# Minibinder variants against Bordetella pertussis 3,4-dihydroxy-2-butanone 4-phosphate synthase

The target is 3,4-dihydroxy-2-butanone 4-phosphate synthase from Bordetella pertussis.

Target sequence: MSNVVPTPVFPLFAQPFATRLERALQHLRIGRPVILMDDFDRENEADLIVAADKLTVPVMAQLIRDGSGIVCLCLPGETLDRLELPPMVDSNRSRYSTAFTVSIEAREGVTTGVSAVDRVTTIRAAIAPGARSGDVVSPGHVFPLRAQPGGVLTRRGHTEGSVDLAALAGLRPAGVLCELMNADGTMMRGASLERYAAKEGLVALAIDELAAHLQARGATGAPAELAVAA

Starting binder: MNEKEMKLFVLLIKFFYQRAKKLKIEKIDDKFRKESRKKAREIARKYLGSDDSEVIEEIIDMAEEMAEDFLQAVGKNSKY

Predicted complex (target, then binder):
């Protein structure tokens, strides 16, 4: 089949959102990554995301190979609190600042912590049912991020989007992401992002589309957690 | 490390990693280190709004080391 990609207008978004969302959720359920972009109308930052529940070593190797090297584990605050991970911010700082916690490594089962195998081991330790505070140590090579309560409706970030997508897929609300980058160190966008998506068979969503979907879903049901901030 | 310093740390990891890939550096050598740190200091001073050289050098040391770890991990695990 032909794989020619010279298109003038956003071919990643050519199909209707409902079709792209359904495919994205199907991919997440089987451990395939999806592309999440923070601005539908601009060729801005694009992250490769996967559900933490379904993360595999080959997919982690893909994140490491094709991304910025900084692999983040996106979690609800309640999950981070159960792990007793201290926030990277001072206790007196605003909760609206960057949501990094200390970086983590699995206490057992890893060597240097940077390989795809080791990062998967670390993430599995952090999200395991019954995970205890002692199951991870700091510092490490996986970067937890705290998702705001209310998800993308509260904060339009990749952190919140990845957690929301995992939950919509019926999985634990935990996402793994890495910013996509070209081999030459430039950020992956535009034509290079489209070629990459076609090559890897990836679907893309924008955070604003996801927020609009969740807004509309809450308007038709019981949307207590999905109240929209201005 | 406070929140602003942590954000700078992550920014500098990305800076070193991206620069190494652009220059096709697989192993950080003294020339890359010297030239890259000059730019990293400019970034850090601008970002922090300060020129506390002890803090800046510590953050740069940690970020370069982390970026080097990531470069090595790509080479060793690309076969997966």
């Amino acid at each position: 089949m032909s794989n020619v990609v010279p298109t003038p207008v956003f071919p990643l978004f050519a199909q209707p959102f409902a079709t792209r969302l359904e495919r994205a959720l199907q991919h997440l359920r089987i451990g395939r990554p999806v592309i999440l972009m923070d601005d539908f109308d601009r060729e801005n930052e694009a992250d490769l995301i996967v559900a933490a529940d379904k993360l595999t070593v080959p997919v982690m190797a893909q994140l490491i190979r094709d991304g910025s090297g900084i692999v983040c584990l996106c979690l609800p605050g309640e999950t981070l609190d159960r792990l007793e991970l201290p926030p990277m911010v001072d206790s007196n700082r605003s909760r609206y600042s960057t949501a990094f916690t200390v970086s983590i490594e699995a206490r057992e089962g890893v060597t240097t912590g940077v390989s795809a195998v080791d990062r998967v081991t670390t993430i599995r330790a952090a999200i395991a049912p019954g995970a205890r505070s002692g199951d991870v140590v700091s510092p490490g090579h996986v970067f937890p991020l705290r998702a705001q309560p209310g998800g993308v409706l509260t904060r339009r970030g990749h952190t919140e989007g990845s957690v929301d997508l995992a939950a919509l897929a019926g999985l634990r609300p935990a996402g793994v992401l890495c910013e996509l980058m070209n081999a030459d160190g430039t950020m992956m966008r535009g034509a290079s992002l489209e070629r990459y998506a076609a090559k890897e068979g990836l679907v893309a969503l924008a955070i604003d589309e996801l927020a609009a979907h969740l807004q509309a879903r809450g308007a038709t049901g019981a949307p207590a957690e999905l109240a929209v901030a201005a | 490390m406070n929140e602003k310093e942590m954000k700078l740390f992550v920014l500098l990891i990305k800076f070193f990693y991206q620069r190494a890939k652009k220059l096709k550096i697989e192993k950080i050598d003294d020339k890359f280190r010297k030239e890259s740190r000059k730019k990293a200091r400019e970034i850090a001073r601008k970002y922090l709004g300060s020129d506390d050289s002890e803090v800046i050098e510590e953050i740069i040391d940690m970020a370069e080391e982390m970026a080097e770890d990531f470069l090595q991990a790509v080479g060793k695990n690309s076969k997966y």

All structures and outcomes here are computational predictions, and none has been measured.

## Helix 1 and the target loop around Ser97

Glu3→Arg + Lys21→Arg + Lys22→His is predicted to diminish binding relative to the starting design, which serves as the baseline. There, binder Glu3 lies against target Val89 and Ser97 and hydrogen-bonds to the serine. Farther along helix 1, Lys21 only grazes the target, and Lys22 makes a backbone hydrogen bond with target Asp184. The variant cannot be placed reliably on the target, so neither its contacts nor the mutation at fault can be identified.

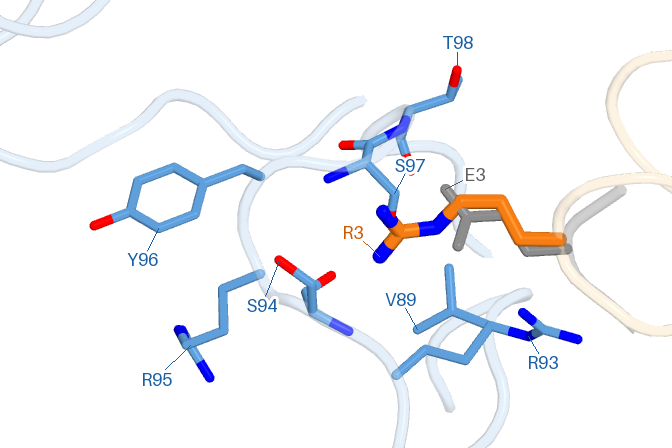
Glu3→Arg, overlaid on the baseline pose near target Val89 and Ser97, with the old side chain gray, the new one orange and target residues blue. Throughout, dashed lines are the polar contacts of just the one model drawn; the text follows the consensus of the predictions, so the two can differ.

Asn2→Thr + Glu3→Asn + Lys21→Arg underperforms badly in silico. Binder Asn2, in the N-terminal loop, has only glancing contact with target Met88 and Arg93. The other mutations shorten and neutralize the side chain facing target Ser97 and enlarge the positive group at position 21. The pose is again too uncertain to explain the loss.

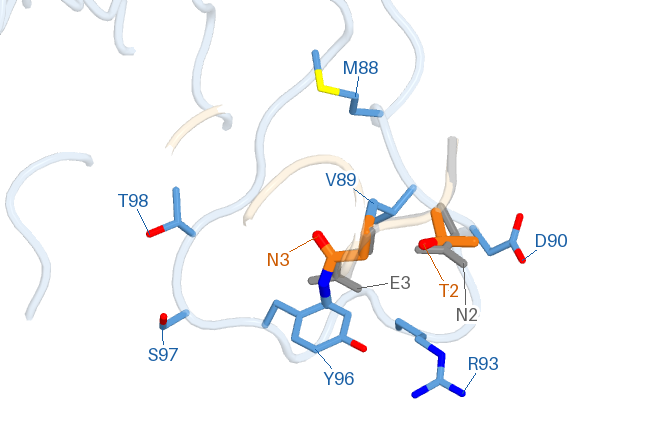
Glu3→Asn and Asn2→Thr beside target Met88, Val89, Asp90 and Ser97.

With Glu3→Gln + Lys14→Ile + Tyr80→Leu, the modelled interaction gets much weaker, and no dependable pose emerges. In the baseline, binder Lys14 forms a salt bridge with target Glu179 and rests on Met187, while the binder's terminal Tyr80 covers target Val57, Ala61 and Val117. Isoleucine cannot supply that charge and leucine offers less surface than tyrosine, so either could contribute, as could the change at position 3.

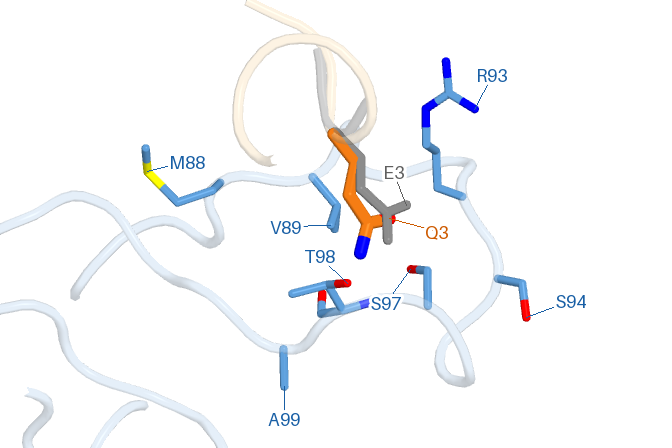
Glu3→Gln, superimposed on the baseline pose near target Val89, Ser97 and Thr98.

Lys7→Glu + Ile13→Val leaves predicted binding essentially unchanged, and the baseline stays. Binder Lys7 only brushes target Ser97, and its replacement has no lasting contact. Val13 still reaches target Ile70, suggesting that a slightly smaller branched side chain suffices here. Meanwhile, binder Val10 shifts from target Phe100 to Ile70, and binder Glu3 lets go of Ser97, with no evident net cost.

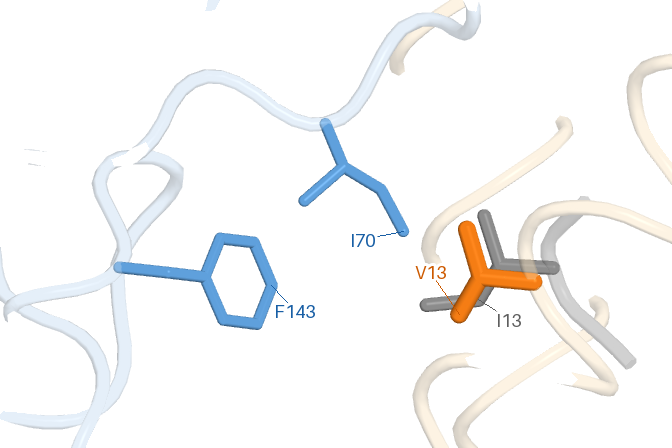
Ile13→Val next to target Ile70 and Phe143.

## The surface around target Glu179 and Ile70

Lys14→Glu + Ala73→Gly comes out behind in the prediction. The first mutation puts a negative charge where the baseline pairs a positive one with target Glu179. The second removes the methyl group that binder helix 3 sets against target Val114, and glycine also tends to loosen helices. Both are plausible costs, but the pose is too doubtful to confirm either.

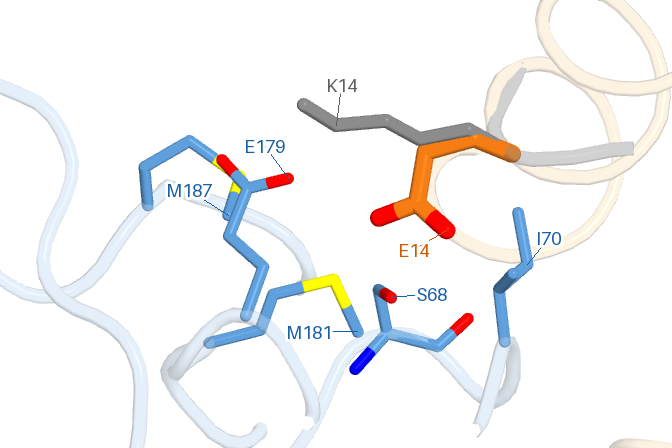
Lys14→Glu, placed on the baseline pose near target Glu179, Met181 and Met187.

For Glu3→Ile + Gln18→Met + Phe70→Leu, predicted binding is sharply reduced. Binder Gln18 normally lies on target Met181 and Gly185 and hydrogen-bonds to the glycine's backbone, while binder Phe70 spans target Gly69, Ile70, Arg119 and His141. Nonpolar side chains at positions 3 and 18 cannot reproduce the original hydrogen bonds, which may matter. Without a trustworthy pose, the contributions cannot be separated.

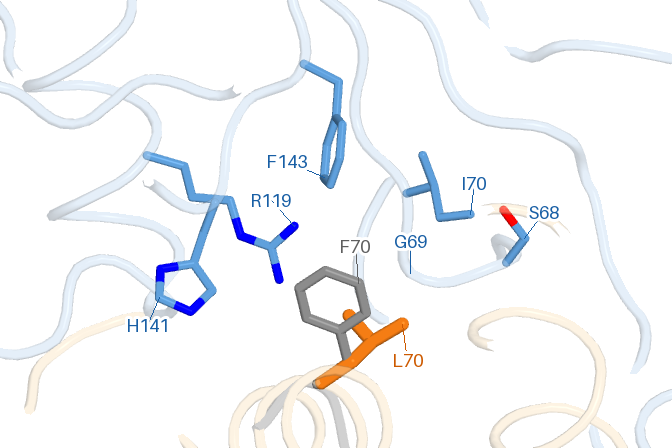
Phe70→Leu, overlaid on the baseline pose among target Gly69, Ile70, Arg119 and His141.

Glu3→Leu + Phe70→Thr + Val74→Tyr also falls far behind in the prediction and has no reliable placement. Leucine cannot keep the hydrogen bond to target Ser97, and threonine puts a small polar group where a broad nonpolar ring sat. Binder Val74 is only in light contact with target Ile64, so a tyrosine there might either fill space or crowd it. The starting design remains the baseline.

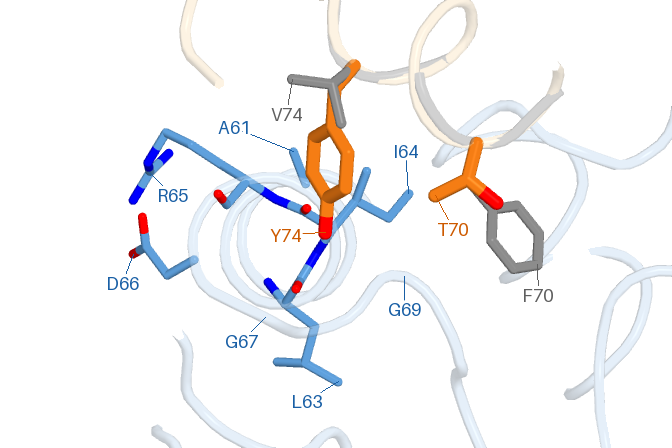
Phe70→Thr and Val74→Tyr on the baseline pose, near target Ile64, Arg65 and Gly69.

## Target Phe143 and the helices bearing Ala61 and Ala116

Phe9→Tyr + Leu12→Ala + Asn77→Glu is predicted to boost binding greatly and becomes the baseline. Binder Phe9 has no consistent partner, whereas Tyr9 lies against target Phe143. Position 12 stays clear of the target either way. On helix 3, Asn77 merely skims target Ala61, Ser115 and Ala116, but the longer Glu77 settles against Ala61, Ile64 and Ala116 and hydrogen-bonds to the Ala116 backbone.

Added contact on both helices may explain the gain, although no mutation is tested alone. It comes despite binder Glu3 losing its packing on target Ser97 and binder Phe70 leaving target His141.

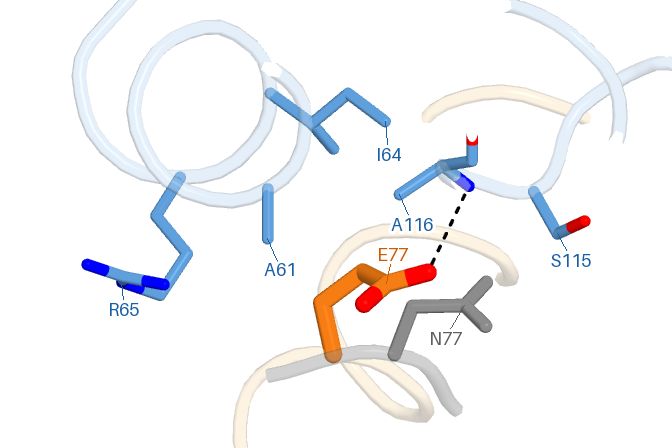
Asn77→Glu beside target Ala61, Ile64 and Ala116.

## Helix 1 along target Gly67 and Met181

Tyr17→Met + Val55→Ile outperforms the baseline in silico and is carried forward. Binder Tyr17 rests on target Ser68 and Met181, while Met17 only grazes Ser68, and position 55 makes no stable target contact with either residue. The added contacts appear elsewhere: binder Lys21 hydrogen-bonds to the backbone of target Gly67, and binder Phe70 regains target His141. Binder Lys22 gives up its backbone bond to target Asp184. Removing the bulky ring may let helix 1 seat differently, though an effect of Ile55 within the binder is also possible.

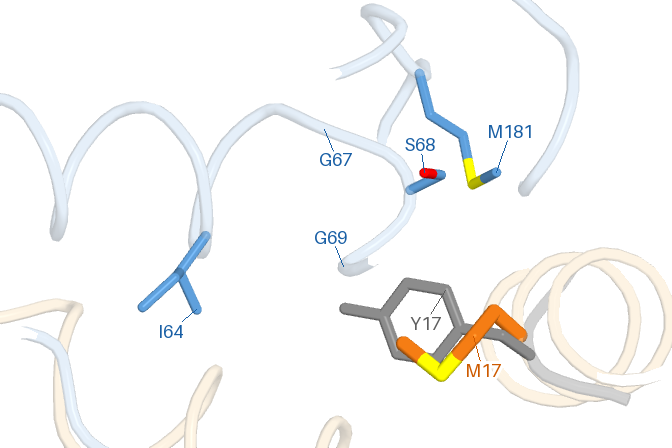
Tyr17→Met near target Gly67, Ser68 and Met181.

The modelled interaction is far weaker with Lys14→Gln + Lys21→Phe + Asp69→Asn, and the pose becomes unreliable. Each mutation removes a charged binder side chain that has a polar partner on the target: Lys14 pairs with Glu179, Lys21 with the Gly67 backbone, and Asp69 with His141. Glutamine and asparagine can still form hydrogen bonds, whereas phenylalanine's ring cannot replace lysine's amine. Which change matters most is unresolved.

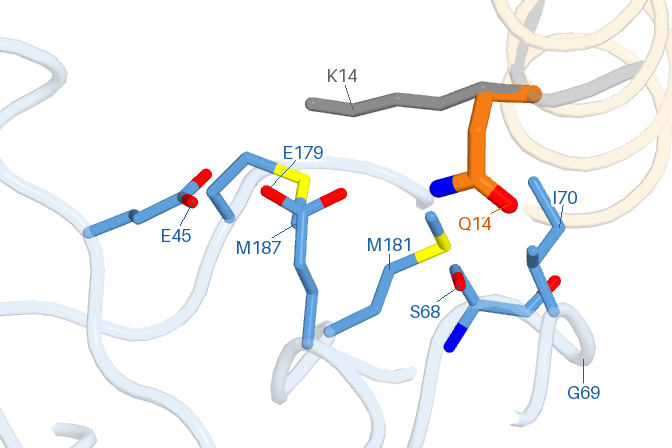
Lys14→Gln, superimposed on the baseline pose near target Glu45, Glu179 and Met187.

Lys7→Arg + Lys14→Arg comes out level in the prediction and is not kept. Binder Arg7 preserves the lysine's hydrogen bond to target Ser97 and its contact with Phe100, but loses a bond to the Thr98 backbone. Arg14 retains target Glu179 and Met187 and adds a salt bridge to Glu45, while binder Tyr80 slips off target Ala61. Gains and losses may cancel, and either positive residue appears to suit this acidic patch.

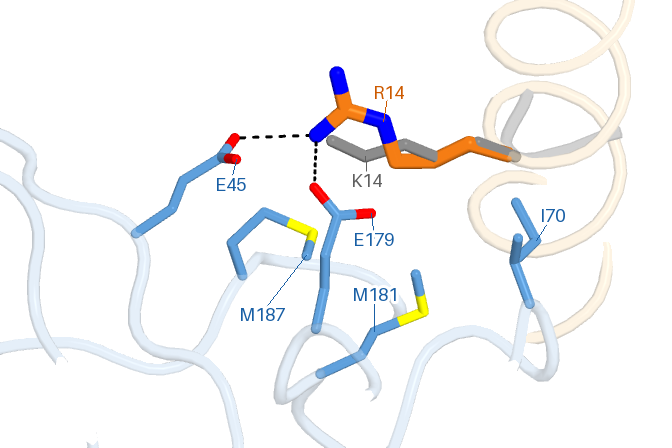
Lys14→Arg beside target Glu45, Glu179 and Met187.

Predicted binding is reduced by Gln18→Met + Glu77→Lys. Binder Met18 still lies on target Met181 and Gly185 but lacks the amide that bonded to the Gly185 backbone. Lys77 loses all of the glutamate's steady contacts with target Ala61, Ile64 and Ala116, including the backbone hydrogen bond. Either loss could account for the decline, and the baseline keeps Gln18 and Glu77.

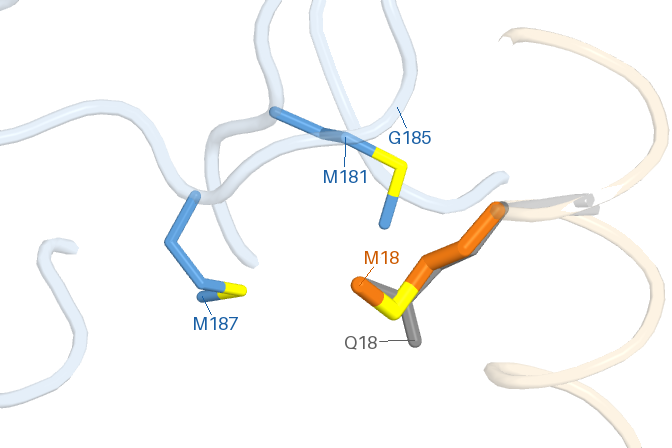
Gln18→Met against target Met181, Gly185 and Met187.

## The two ends of helix 1

With Glu3→Asn + Lys21→Arg + Phe70→Ile, the modelled interaction gets stronger, and this variant takes over as the baseline. Binder Glu3 by now sits on target Met88, close to the like charge of Asp90. Neutral Asn3 contacts both and hydrogen-bonds to the backbone of target Thr98 and Phe100. Binder Arg21 extends the lysine's bond with target Gly67 to the backbones of Arg65, Met181 and Asn182, as suits a broad guanidinium group, and lies against Met181, Ala183 and Gly185. Binder Gln18 also reaches target Met187.

On helix 3, binder Ile70 keeps only target Gly69 from the phenylalanine's wide footprint, so the gain probably arises on helix 1. Yet Asn3 and Arg21 fared badly in the starting design alongside Asn2→Thr, which suggests that their value depends on the surrounding sequence.

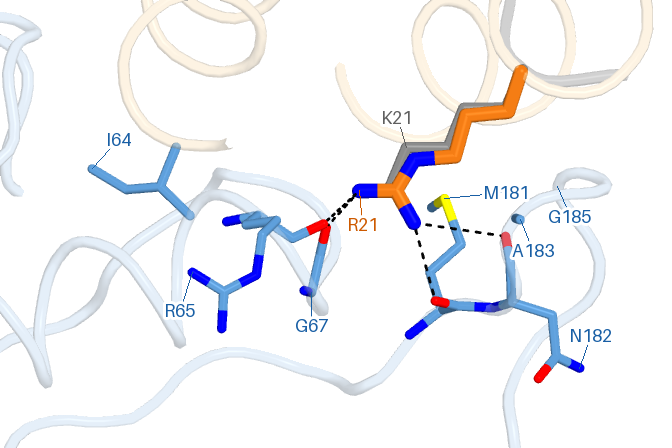
Lys21→Arg among target Arg65, Gly67, Met181 and Asn182.

Asn3→Leu + Met6→Val is predicted to diminish binding severely. Binder Leu3 retains target Met88 but loses Asp90 and the backbone hydrogen bonds. Binder Met6 reaches across target Met88, Phe100 and Phe143, whereas the shorter Val6 touches only Val102. The disruption spreads, with binder Met1 leaving target Met88 and binder Lys7 and Val10 leaving target Phe100. Together, the mutations appear to unseat this end of the helix, so the baseline stands.

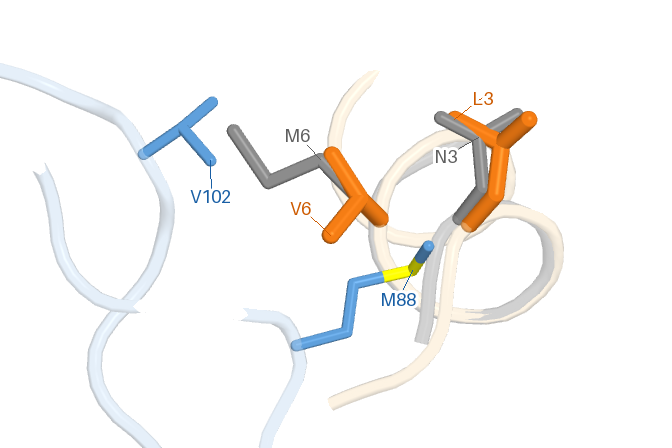
Asn3→Leu and Met6→Val near target Met88 and Val102, with the baseline binder laid onto the variant's pose.

## The N-terminal loop and the binder's other surfaces

Leu8→Ala + Glu35→Asp + Ser78→Val makes no appreciable difference to predicted binding and is set aside. Binder positions 8 and 35 have no steady target partners before or after, and Val78 drops the serine's faint contact with target Arg65. Binder Glu77 also loses target Ala61 and Ala116, including its hydrogen bond, which cautions against treating that bond as indispensable.

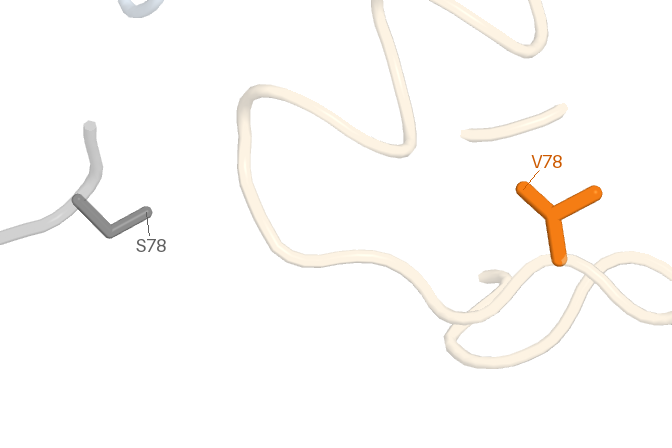
Ser78→Val, with the baseline binder laid onto the variant's pose and no target residue close enough to draw.

Asn2→Thr + Ile25→Leu + Glu58→Arg performs on a par with the baseline in silico and is not adopted. Binder Thr2 brushes target Met88 and Val89 just as asparagine does. Positions 25 and 58 stay off the target, which may be why even a charge reversal is tolerated. Binder Arg21 loses its bond to the backbone of target Asn182 without an apparent penalty.

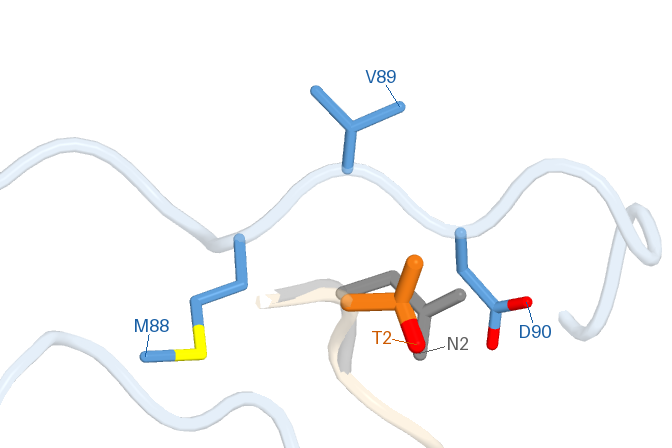
Asn2→Thr near target Met88, Val89 and Asp90.

Predicted binding is unchanged with Asn2→Thr + Glu5→Gln + Ile60→Val, so the baseline is retained. Binder Thr2 lightly touches target Met88 and Asp90, while positions 5 and 60 remain without steady contact. Binder Lys14 loses a salt bridge it has in this baseline, to target Glu45, suggesting that this pairing is secondary.

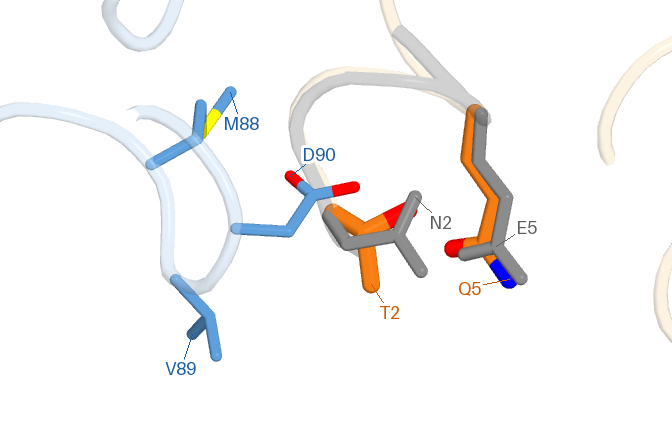
Asn2→Thr and Glu5→Gln near target Met88, Val89 and Asp90.

## The interface as a whole

The best design carries Glu3→Asn + Phe9→Tyr + Leu12→Ala + Tyr17→Met + Lys21→Arg + Val55→Ile + Phe70→Ile + Asn77→Glu. Its interface is modelled with confidence, and its predicted binding is far stronger than that of the starting design.

Final binder: MNNKEMKLYVLAIKFFMQRARKLKIEKIDDKFRKESRKKAREIARKYLGSDDSEIIEEIIDMAEEMAEDILQAVGKESKY

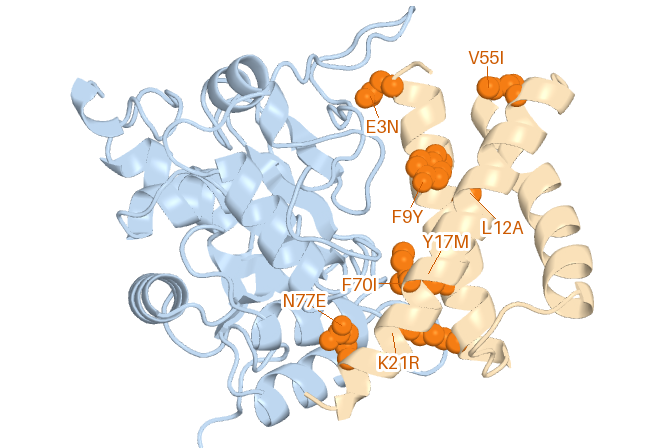
The final complex, with the target pale blue, the binder pale orange and side chains that differ from the start as orange spheres.

The predictions favor a helix 1 that covers nonpolar target surface and bonds to exposed backbone at both ends. Binder Met6, Tyr9, Val10 and Ile13 together cover target Met88, Phe100, Phe143 and Ile70, with valine also tolerated at position 13. Around them, the preferred pattern is a neutral amide at position 3 for the target's Thr98 and Phe100 backbone, lysine or arginine at 14 for target Glu179, glutamine at 18 for target Gly185, and arginine at 21 for the backbone around target Gly67 and Met181. Position 17 does not appear to need an aromatic ring.

On helix 3, the favored design sets Met66 against target His141 and Phe143, Asp69 against His141, and Ala73 against Val114. Glu77 reaches target Ala116, and the terminal Tyr80 covers target Val57, Pro58 and Ala61. Position 70 can be isoleucine in this setting, although variants of the starting design with leucine or threonine there fare poorly.

The predictions argue against removing the positive charge at binder position 14, putting nonpolar side chains at 3, 18 or 21, shortening Met6, or reversing the charge at 77. All of these lessons come from combined mutations, so the evidence supports the overall pattern more firmly than any single residue.